Interviewer: The target is a substrate-binding periplasmic transport protein from Enterobacterales.

Target sequence: MAFSVGEEELRGIDTKPLVGNLAAWNYFESVDNPTNQAFVADYKAYAKAHKLPNADTVVTNDPMEATYVGIHMWAQAVEKAGTTDVDKVRAAMAGQSFKAPSGFTLTMDATNHHLHKPVMIGEIEGNGQFNVVWQTEEPVRAQPWSPFIAGNDKKPDQPMKTASN

Starting minibinder: SFDFFDNFESPEDILEYFLEIMGGFLDEKIIEYLRESVEDEENGEEFFRFFYRMFGDDFEFIFNQ

Predicted structure:
């Protein structure tokens, strides 16, 4: 069975049975860099100031980071284009770079408008966080690295193949 | 999937839902750009089609949390 779990899912459950399971994402809250420290701190301060539900235990995750990156790169392109016209902004997106909370500088591919991102493998810890045990050295073309790897049995289904590039 | 946006009546409705989730991460200036982008309904529809094409499943996942 495919298992897709991030920090938001872990904060609502007992994580002890899940310790040691692996997940693949482009970002984990636990990555140790100054950009992520600011990103996480800003969200937690916002949640507290605005009294969001369970504000003391809010977390960031891959979908939040990805959306944050995308909107900021789009805003950079709006400023470059001098307009919010979609065709002009799309043209200005090509080659845009952004220093992401993942700790990597991401660049928008000029030919297909895809964002190349790092791939990370995180191991679930008892505190509802992940320990990053492996990551790419630089952003890569998006490949399906399946979050379906289960660490409980130590061997995922052997007949399944993942693309390697 | 692109058909995800069929659940909303307008790009402005999509933006309001998005801002309830992500507004805390965004400077007022960026929010103003977003609101300007959806003032014209055709431009707003093209913006979300482009944004979804560019950021795909991660963007849709936020809306389903």
């Amino acid at each position: 069975m495919a298992f897709s779990v991030g920090e938001e899912e872990l904060r609502g459950i007992d994580t002890k049975p899940l310790v040691g399971n692996l997940a693949a994402w482009n970002y984990f809250e636990s990555v140790d860099n100054p950009t992520n420290q600011a990103f996480v701190a800003d969200y937690k301060a916002y949640a507290k100031a605005h009294k969001l539900p369970n504000a003391d235990t809010v977390v960031t995750n891959d979908p939040m980071e990805a959306t944050y990156v995308g909107i900021h790169m789009w805003a950079q392109a709006v400023e470059k284009a001098g307009t919010t016209d979609v065709d002009k902004v799309r043209a200005a997106m090509a080659g845009q770079s952004f220093k992401a909370p993942s700790g990597f500088t991401l660049t928008m591919d000029a030919t297909n408008h895809h964002l190349h991102k790092p791939v990370m493998i995180g191991e679930i810890e008892g505190n509802g966080q992940f320990n990053v045990v492996w990551q790419t050295e630089e952003p890569v073309r998006a490949q399906p690295w399946s979050p379906f790897i289960a660490g409980n049995d130590k061997k995922p289904d052997q007949p399944m193949k993942t693309a390697s590039n | 999937s692109f058909d995800f946006f069929d659940n909303f009546e307008s790009p402005e409705d999509i933006l309001e839902y998005f801002l309830e989730i992500m507004g805390g991460f965004l400077d007022e200036k960026i929010i103003e750009y977003l609101r300007e982008s959806v003032e014209d309904e055709e431009n707003g529809e093209e913006f979300f089609r482009f944004f979804y094409r560019m950021f795909g499943d991660d963007f849709e996942f936020i809306f389903n949390q």

Designer: None of these binders has been made or tested, so all structures and binding outcomes are predictions.

Interviewer: What happens with the binder substitutions F25Q, E36Y and F55E?

Designer: The modelled interface deteriorates sharply. In helix 1, F25 lies against target F39, Y43, M64 and Y68, whereas glutamine only grazes target H72. Y36 loses the hydrogen bond to target T84, E55 moves from target G70 to H114, and the pose shifts. Lost hydrophobic packing is a plausible cause.

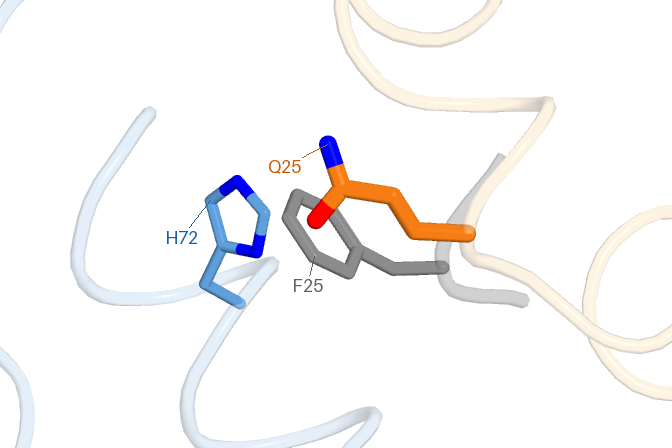
F25Q near target H72, with the old binder overlaid on the new pose, the old side chain gray, the new orange and target residues blue. Each close-up shows one of several predicted models, with close polar atoms joined by dashes; some don't hold up in repeat predictions, and the text doesn't count them.

Interviewer: And F25M, F47S and D58L?

Designer: Predicted binding is weaker. Methionine keeps the aromatic neighbors of F25 but loses target M64. In helix 3, serine gives up the packing of F47 on target W74, while L58 trades a salt bridge with target K117 for contact with P63 and T67. The starting design remains the incumbent.

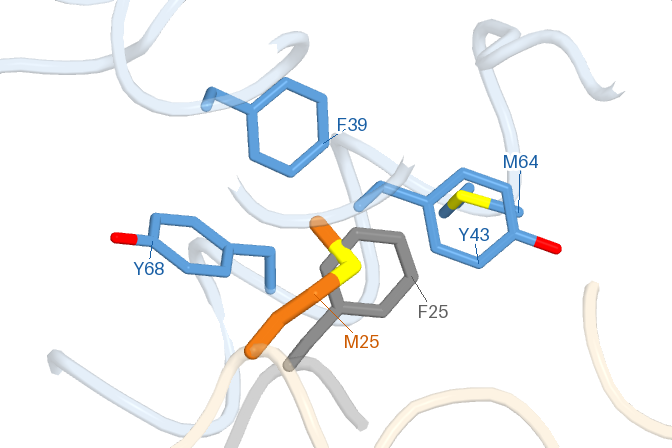
F25M with target F39, Y43, M64 and Y68.

Interviewer: What about F18L with I62V?

Designer: The modelled interface improves, making this the incumbent. L18 keeps target I71 but releases T67, which binder F59 now touches. V62 covers target P63 and M64 as isoleucine did. Smaller hydrophobic side chains may let the helices settle, though the contacts change little.

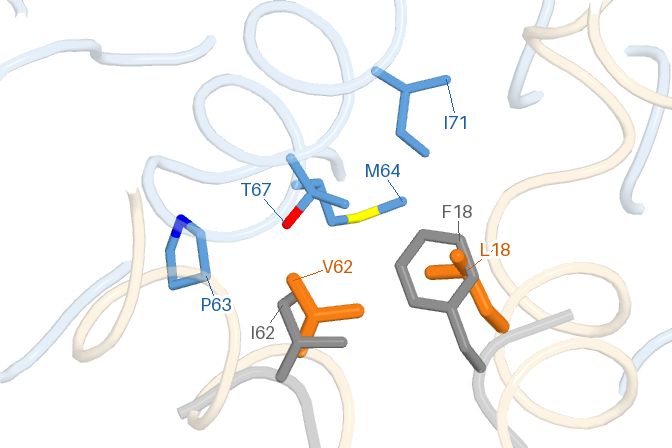
I62V and F18L with target P63, M64, T67 and I71.

Interviewer: How does that design respond to F50Y, D58S and V62I?

Designer: The set is predicted to be tolerated, without gain, so the incumbent stays. Y50 swaps target V86 for W74 and hydrogen-bonds to H113. S58 escapes the like charge of target D62 but forfeits the K117 salt bridge, and I62 adds target T67. Binder Y33 and L34 lose target W74, perhaps offsetting the gains.

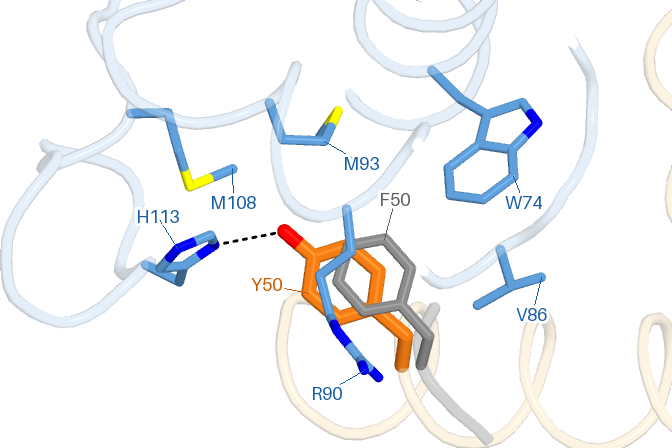
F50Y with target W74, V86, R90, M93, M108 and H113.

Interviewer: Suppose we take L34H, F51L and D58N.

Designer: Predicted binding is far weaker, and the binder cannot be placed reliably. In the incumbent, L34 meets target W74, F51 covers target G70 and I71, and D58 pairs with target K117. Disturbing both hydrophobic contacts may be too much, but that is a guess.

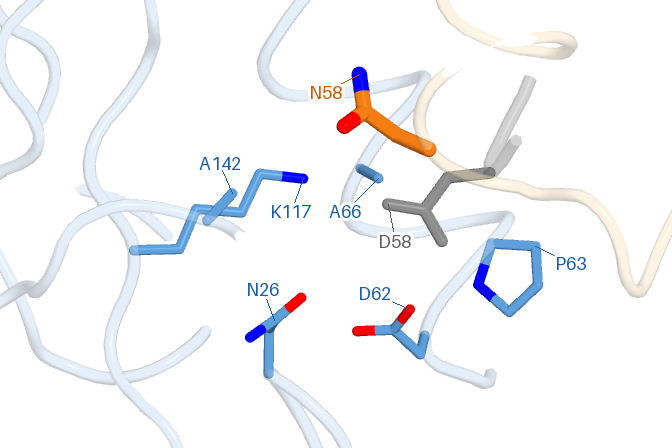
D58N overlaid on the earlier pose, with target N26, D62, P63, A66, K117 and A142.

Interviewer: How do F25Y, E36Q and F51V fare?

Designer: They are predicted to be severely damaging. Y25 and Q36 keep their predecessors' main contacts, but V51 no longer reaches target G70 and I71. Valine is probably too short there, although the added hydroxyl at binder position 25 could also carry a cost.

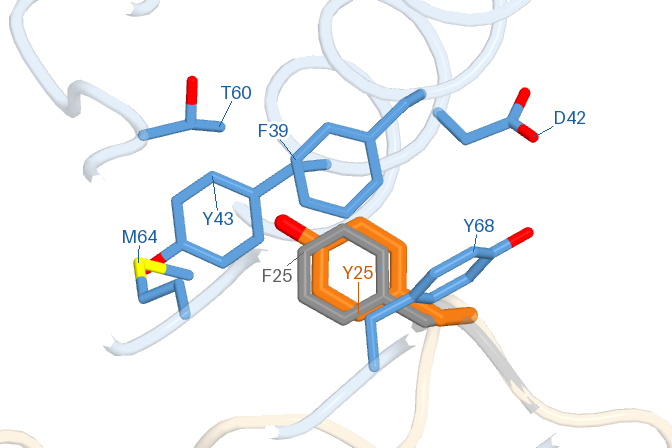
F25Y with target F39, D42, Y43, T60, M64 and Y68.

Interviewer: And L26E, E36D and F47Y?

Designer: The modelled interface deteriorates drastically, leaving no trustworthy pose. The original side chains rest on target I71, T84 and W74, respectively. A charge in place of the loop leucine should suit the nonpolar I71 poorly, but no substitution can be singled out.

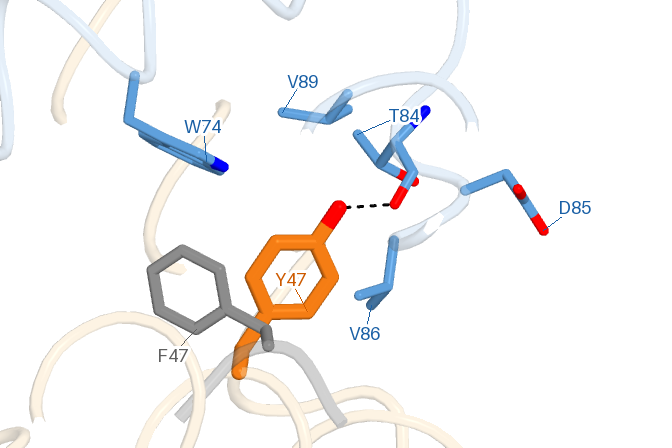
F47Y with target W74, T84, D85, V86 and V89.

Interviewer: What comes of E46K, M54Q and D58S?

Designer: Predicted binding is essentially unchanged, and the incumbent stands. K46 keeps target V86 and adds a salt bridge to D87, while S58 again leaves target D62 and K117 for P63. Q54 abandons methionine's packing on target M93 and M108, which may cancel any electrostatic benefit.

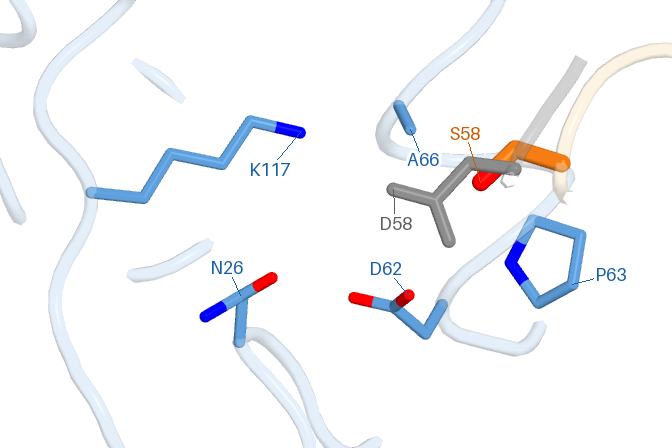
D58S with target N26, D62, P63, A66 and K117.

Interviewer: What do M22D and F51Y do?

Designer: This mutant has weaker predicted binding. M22 packs against target T67 and Y68, where aspartate finds no lasting partner. Y51 hydrogen-bonds to the backbone of target T67 but loses I71. The new bond apparently fails to repay the lost nonpolar contact.

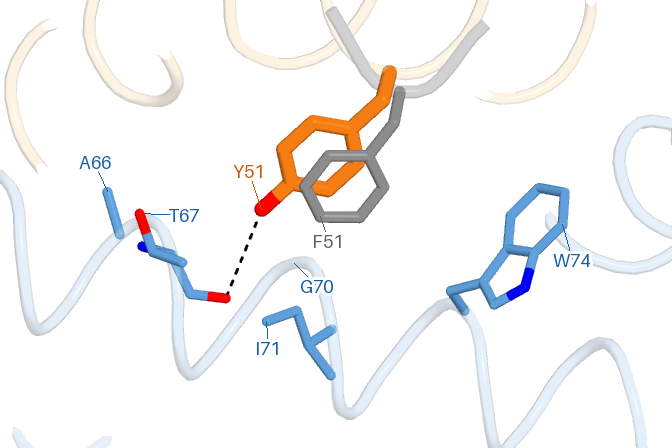
F51Y with target A66, T67, G70, I71 and W74.

Interviewer: How about Y33F, E36T and F50E?

Designer: The modelled interface deteriorates. In helix 2, F33 lacks the hydroxyl that bonded to target E79, while T36 still touches target T84. E50 retains target V86 but loses R90 and M93, suggesting that an acid cannot replace the ring's broad surface.

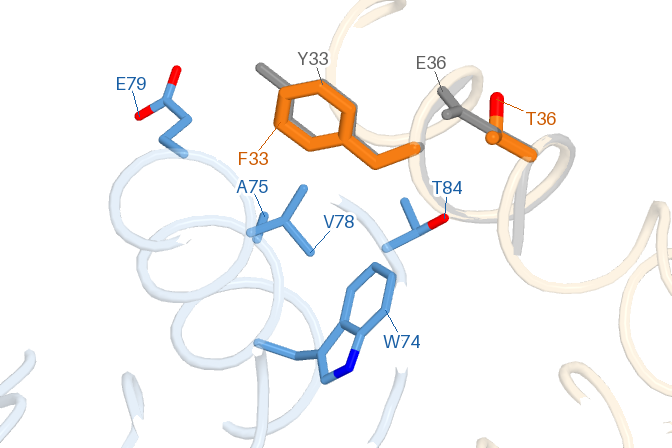
Y33F and E36T with target W74, A75, V78, E79 and T84.

Interviewer: And K29N, N43V and D58N?

Designer: Together they are predicted to be highly damaging. N29 reduces a salt bridge with target E79 to a hydrogen bond. Valine cannot reproduce the hydrogen bonds from binder N43 to the backbone of target T84 and V86, and N58 loses target K117. These polar losses may add up.

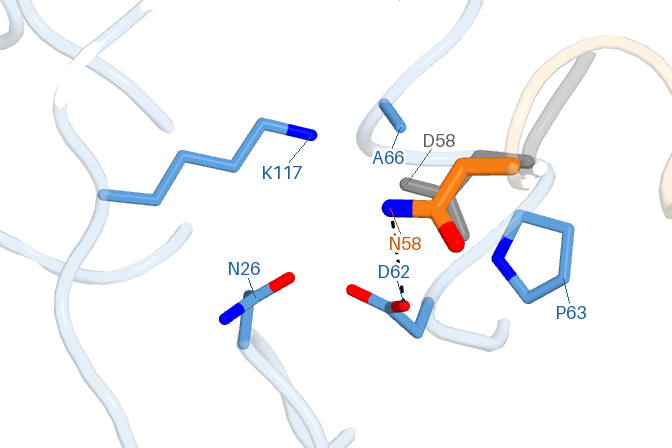
D58N with target N26, D62, P63, A66 and K117.

Interviewer: Where do Y33I, F50Y and F59L lead?

Designer: Predicted binding is stronger, and this mutant becomes the incumbent. I33 packs on target A75 and V78, leaving W74 and E79. Y50 again reaches target W74 and bonds to H113, while L59 only brushes target T67. Binder S37 also gains a hydrogen bond to target W74. F50Y appeared earlier in a neutral mutant, so any benefit may depend on its companions.

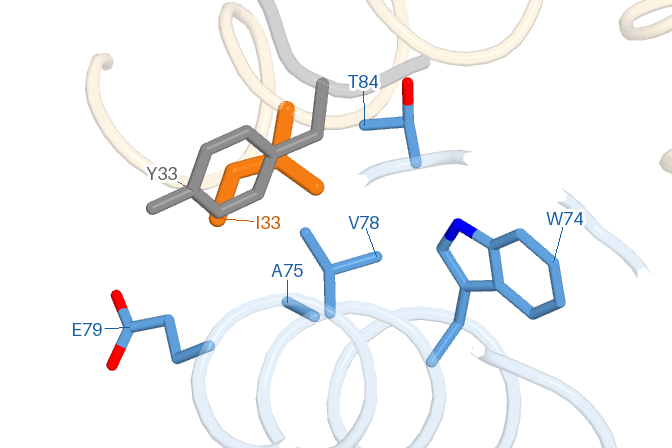
Y33I with target W74, A75, V78, E79 and T84.

Interviewer: From there, what about L19F and Y50H?

Designer: The modelled interface deteriorates greatly. Binder position 19 hardly reaches target Y46 with either side chain. H50 preserves packing on target W74, R90 and M93 but loses the H113 hydrogen bond. That may contribute, yet the contacts hardly explain so large a drop.

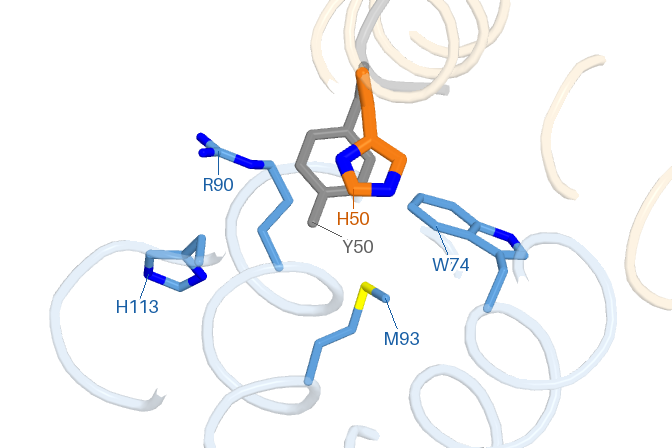
Y50H with target W74, R90, M93 and H113.

Interviewer: What is the effect of G24A, N43I and F51L?

Designer: They are predicted to be damaging. A24 adds packing on target Y43 and Y46, and I43 nestles among target W74, T84, V86 and V89. However, isoleucine sacrifices the backbone hydrogen bonds, L51 scarcely reaches target G70, and binder Y50 loses target H113. The extra packing seems insufficient compensation.

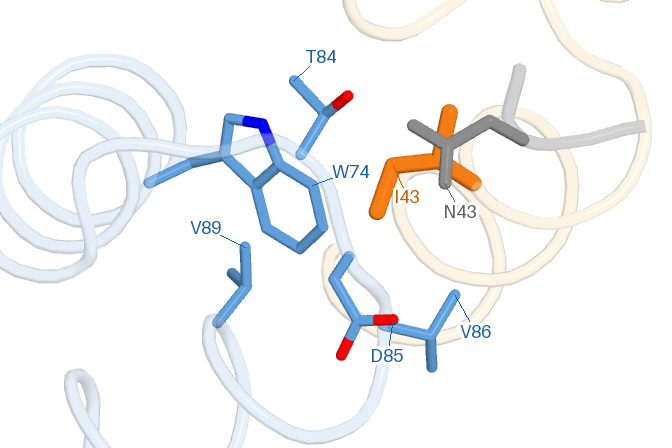
N43I with target W74, T84, D85, V86 and V89.

Interviewer: And I30S, F47L and M54V?

Designer: Predicted binding weakens. L47 keeps target W74 and adds V86 and V89. But S30 largely withdraws from target H72 and A75, as V54 does from target M108 and H113. Those shorter side chains probably leave gaps.

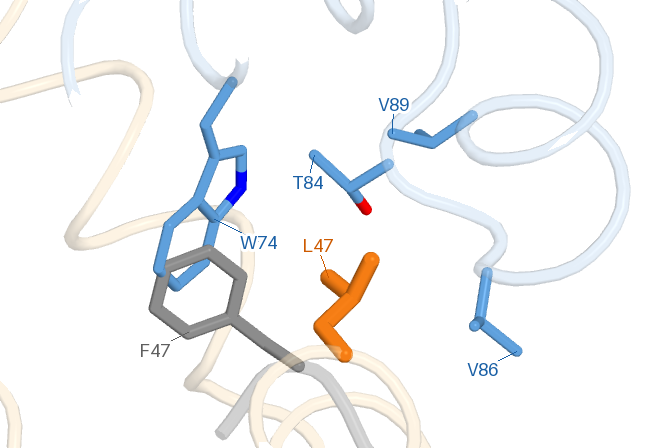
F47L with target W74, T84, V86 and V89.

Interviewer: How do G23S, E46K and D58S turn out?

Designer: The combination is predicted to be advantageous and becomes the incumbent. Serine at binder position 23 hydrogen-bonds to target Y46, which glycine only skimmed. K46 pairs with target D87, and S58 keeps target P63 while removing an acid near D62. The latter two substitutions were neutral alongside M54Q, so retaining methionine may matter, as may the new serine bond or the changed background.

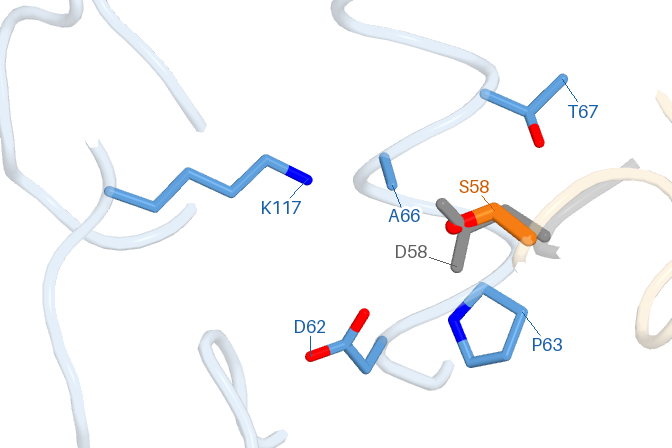
D58S with target D62, P63, A66, T67 and K117.

Interviewer: What happens with K29R, S37I and F47N?

Designer: The modelled interface holds level, so the incumbent stays. R29 preserves the salt bridge to target E79. I37 trades its hydrogen bond to target W74 for packing that extends to V78. N47 leaves target W74 and bonds to the T84 backbone, which binder N43 releases. These exchanges seem to balance.

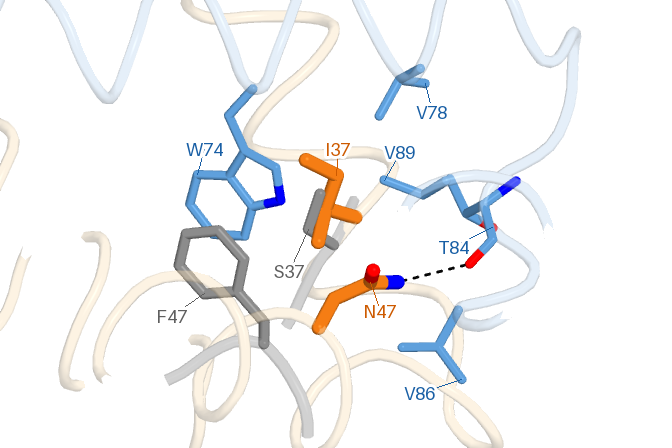
F47N and S37I with target W74, V78, T84, V86 and V89.

Interviewer: And G24A, S37L and F61E?

Designer: They are predicted to be tolerated, but do not displace the incumbent. A24 again packs on target Y43 and Y46, and L37 moves from target W74 to V78 and T84. E61 keeps target P63 but approaches the like charge of E9, while binder Y50 loses its bond to target H113. Added packing may offset those costs.

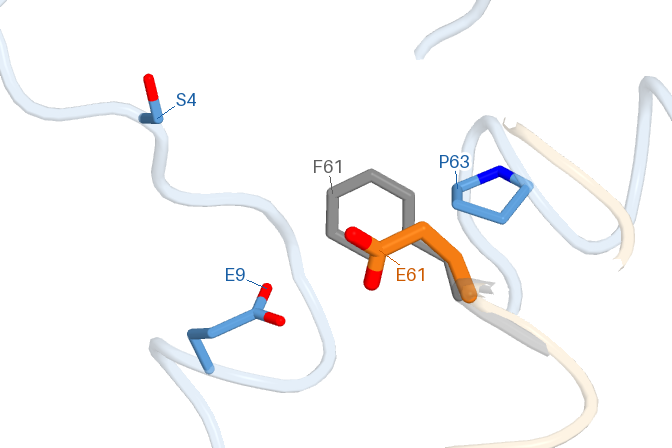
F61E with target S4, E9 and P63.

Interviewer: Which design is best overall?

Designer: The one carrying F18L, G23S, Y33I, E46K, F50Y, D58S, F59L and I62V. Its modelled interface is confident, and predicted binding is far stronger than at the start.

Final sequence: SFDFFDNFESPEDILEYLLEIMSGFLDEKIIEILRESVEDEENGEKFFRYFYRMFGDSLEFVFNQ

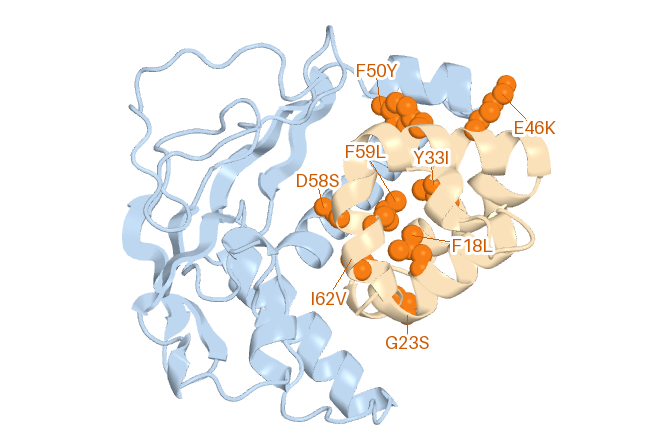
The final complex, with the target pale blue, the binder pale orange and side chains that differ from the start as orange spheres.

Interviewer: What does this target want from a binder?

Designer: The predictions favor hydrophobic cover along the target helix bearing T67, I71, W74 and V78, supplied by binder M22, L26, I30, I33, L34 and F51. They favor phenylalanine at binder position 25, against the target's aromatic patch, and at 51, since every mutant replacing either fares worse. Binder M54 suits target M108, and a modest hydrophobic residue at 62 suits target P63 and M64.

Around that core, they favor matched polar partners: binder S23 with target Y46, a positive charge at 29 with target E79, N43 with the target backbone, K46 with target D87, and Y50 with target H113. Serine suits binder position 58, beside target D62.

They disfavor shrinking or charging the central hydrophobic residues and making binder position 43 nonpolar, while 37 and 61 appear more forgiving. Because the substitutions come in groups, each individual preference remains an inference.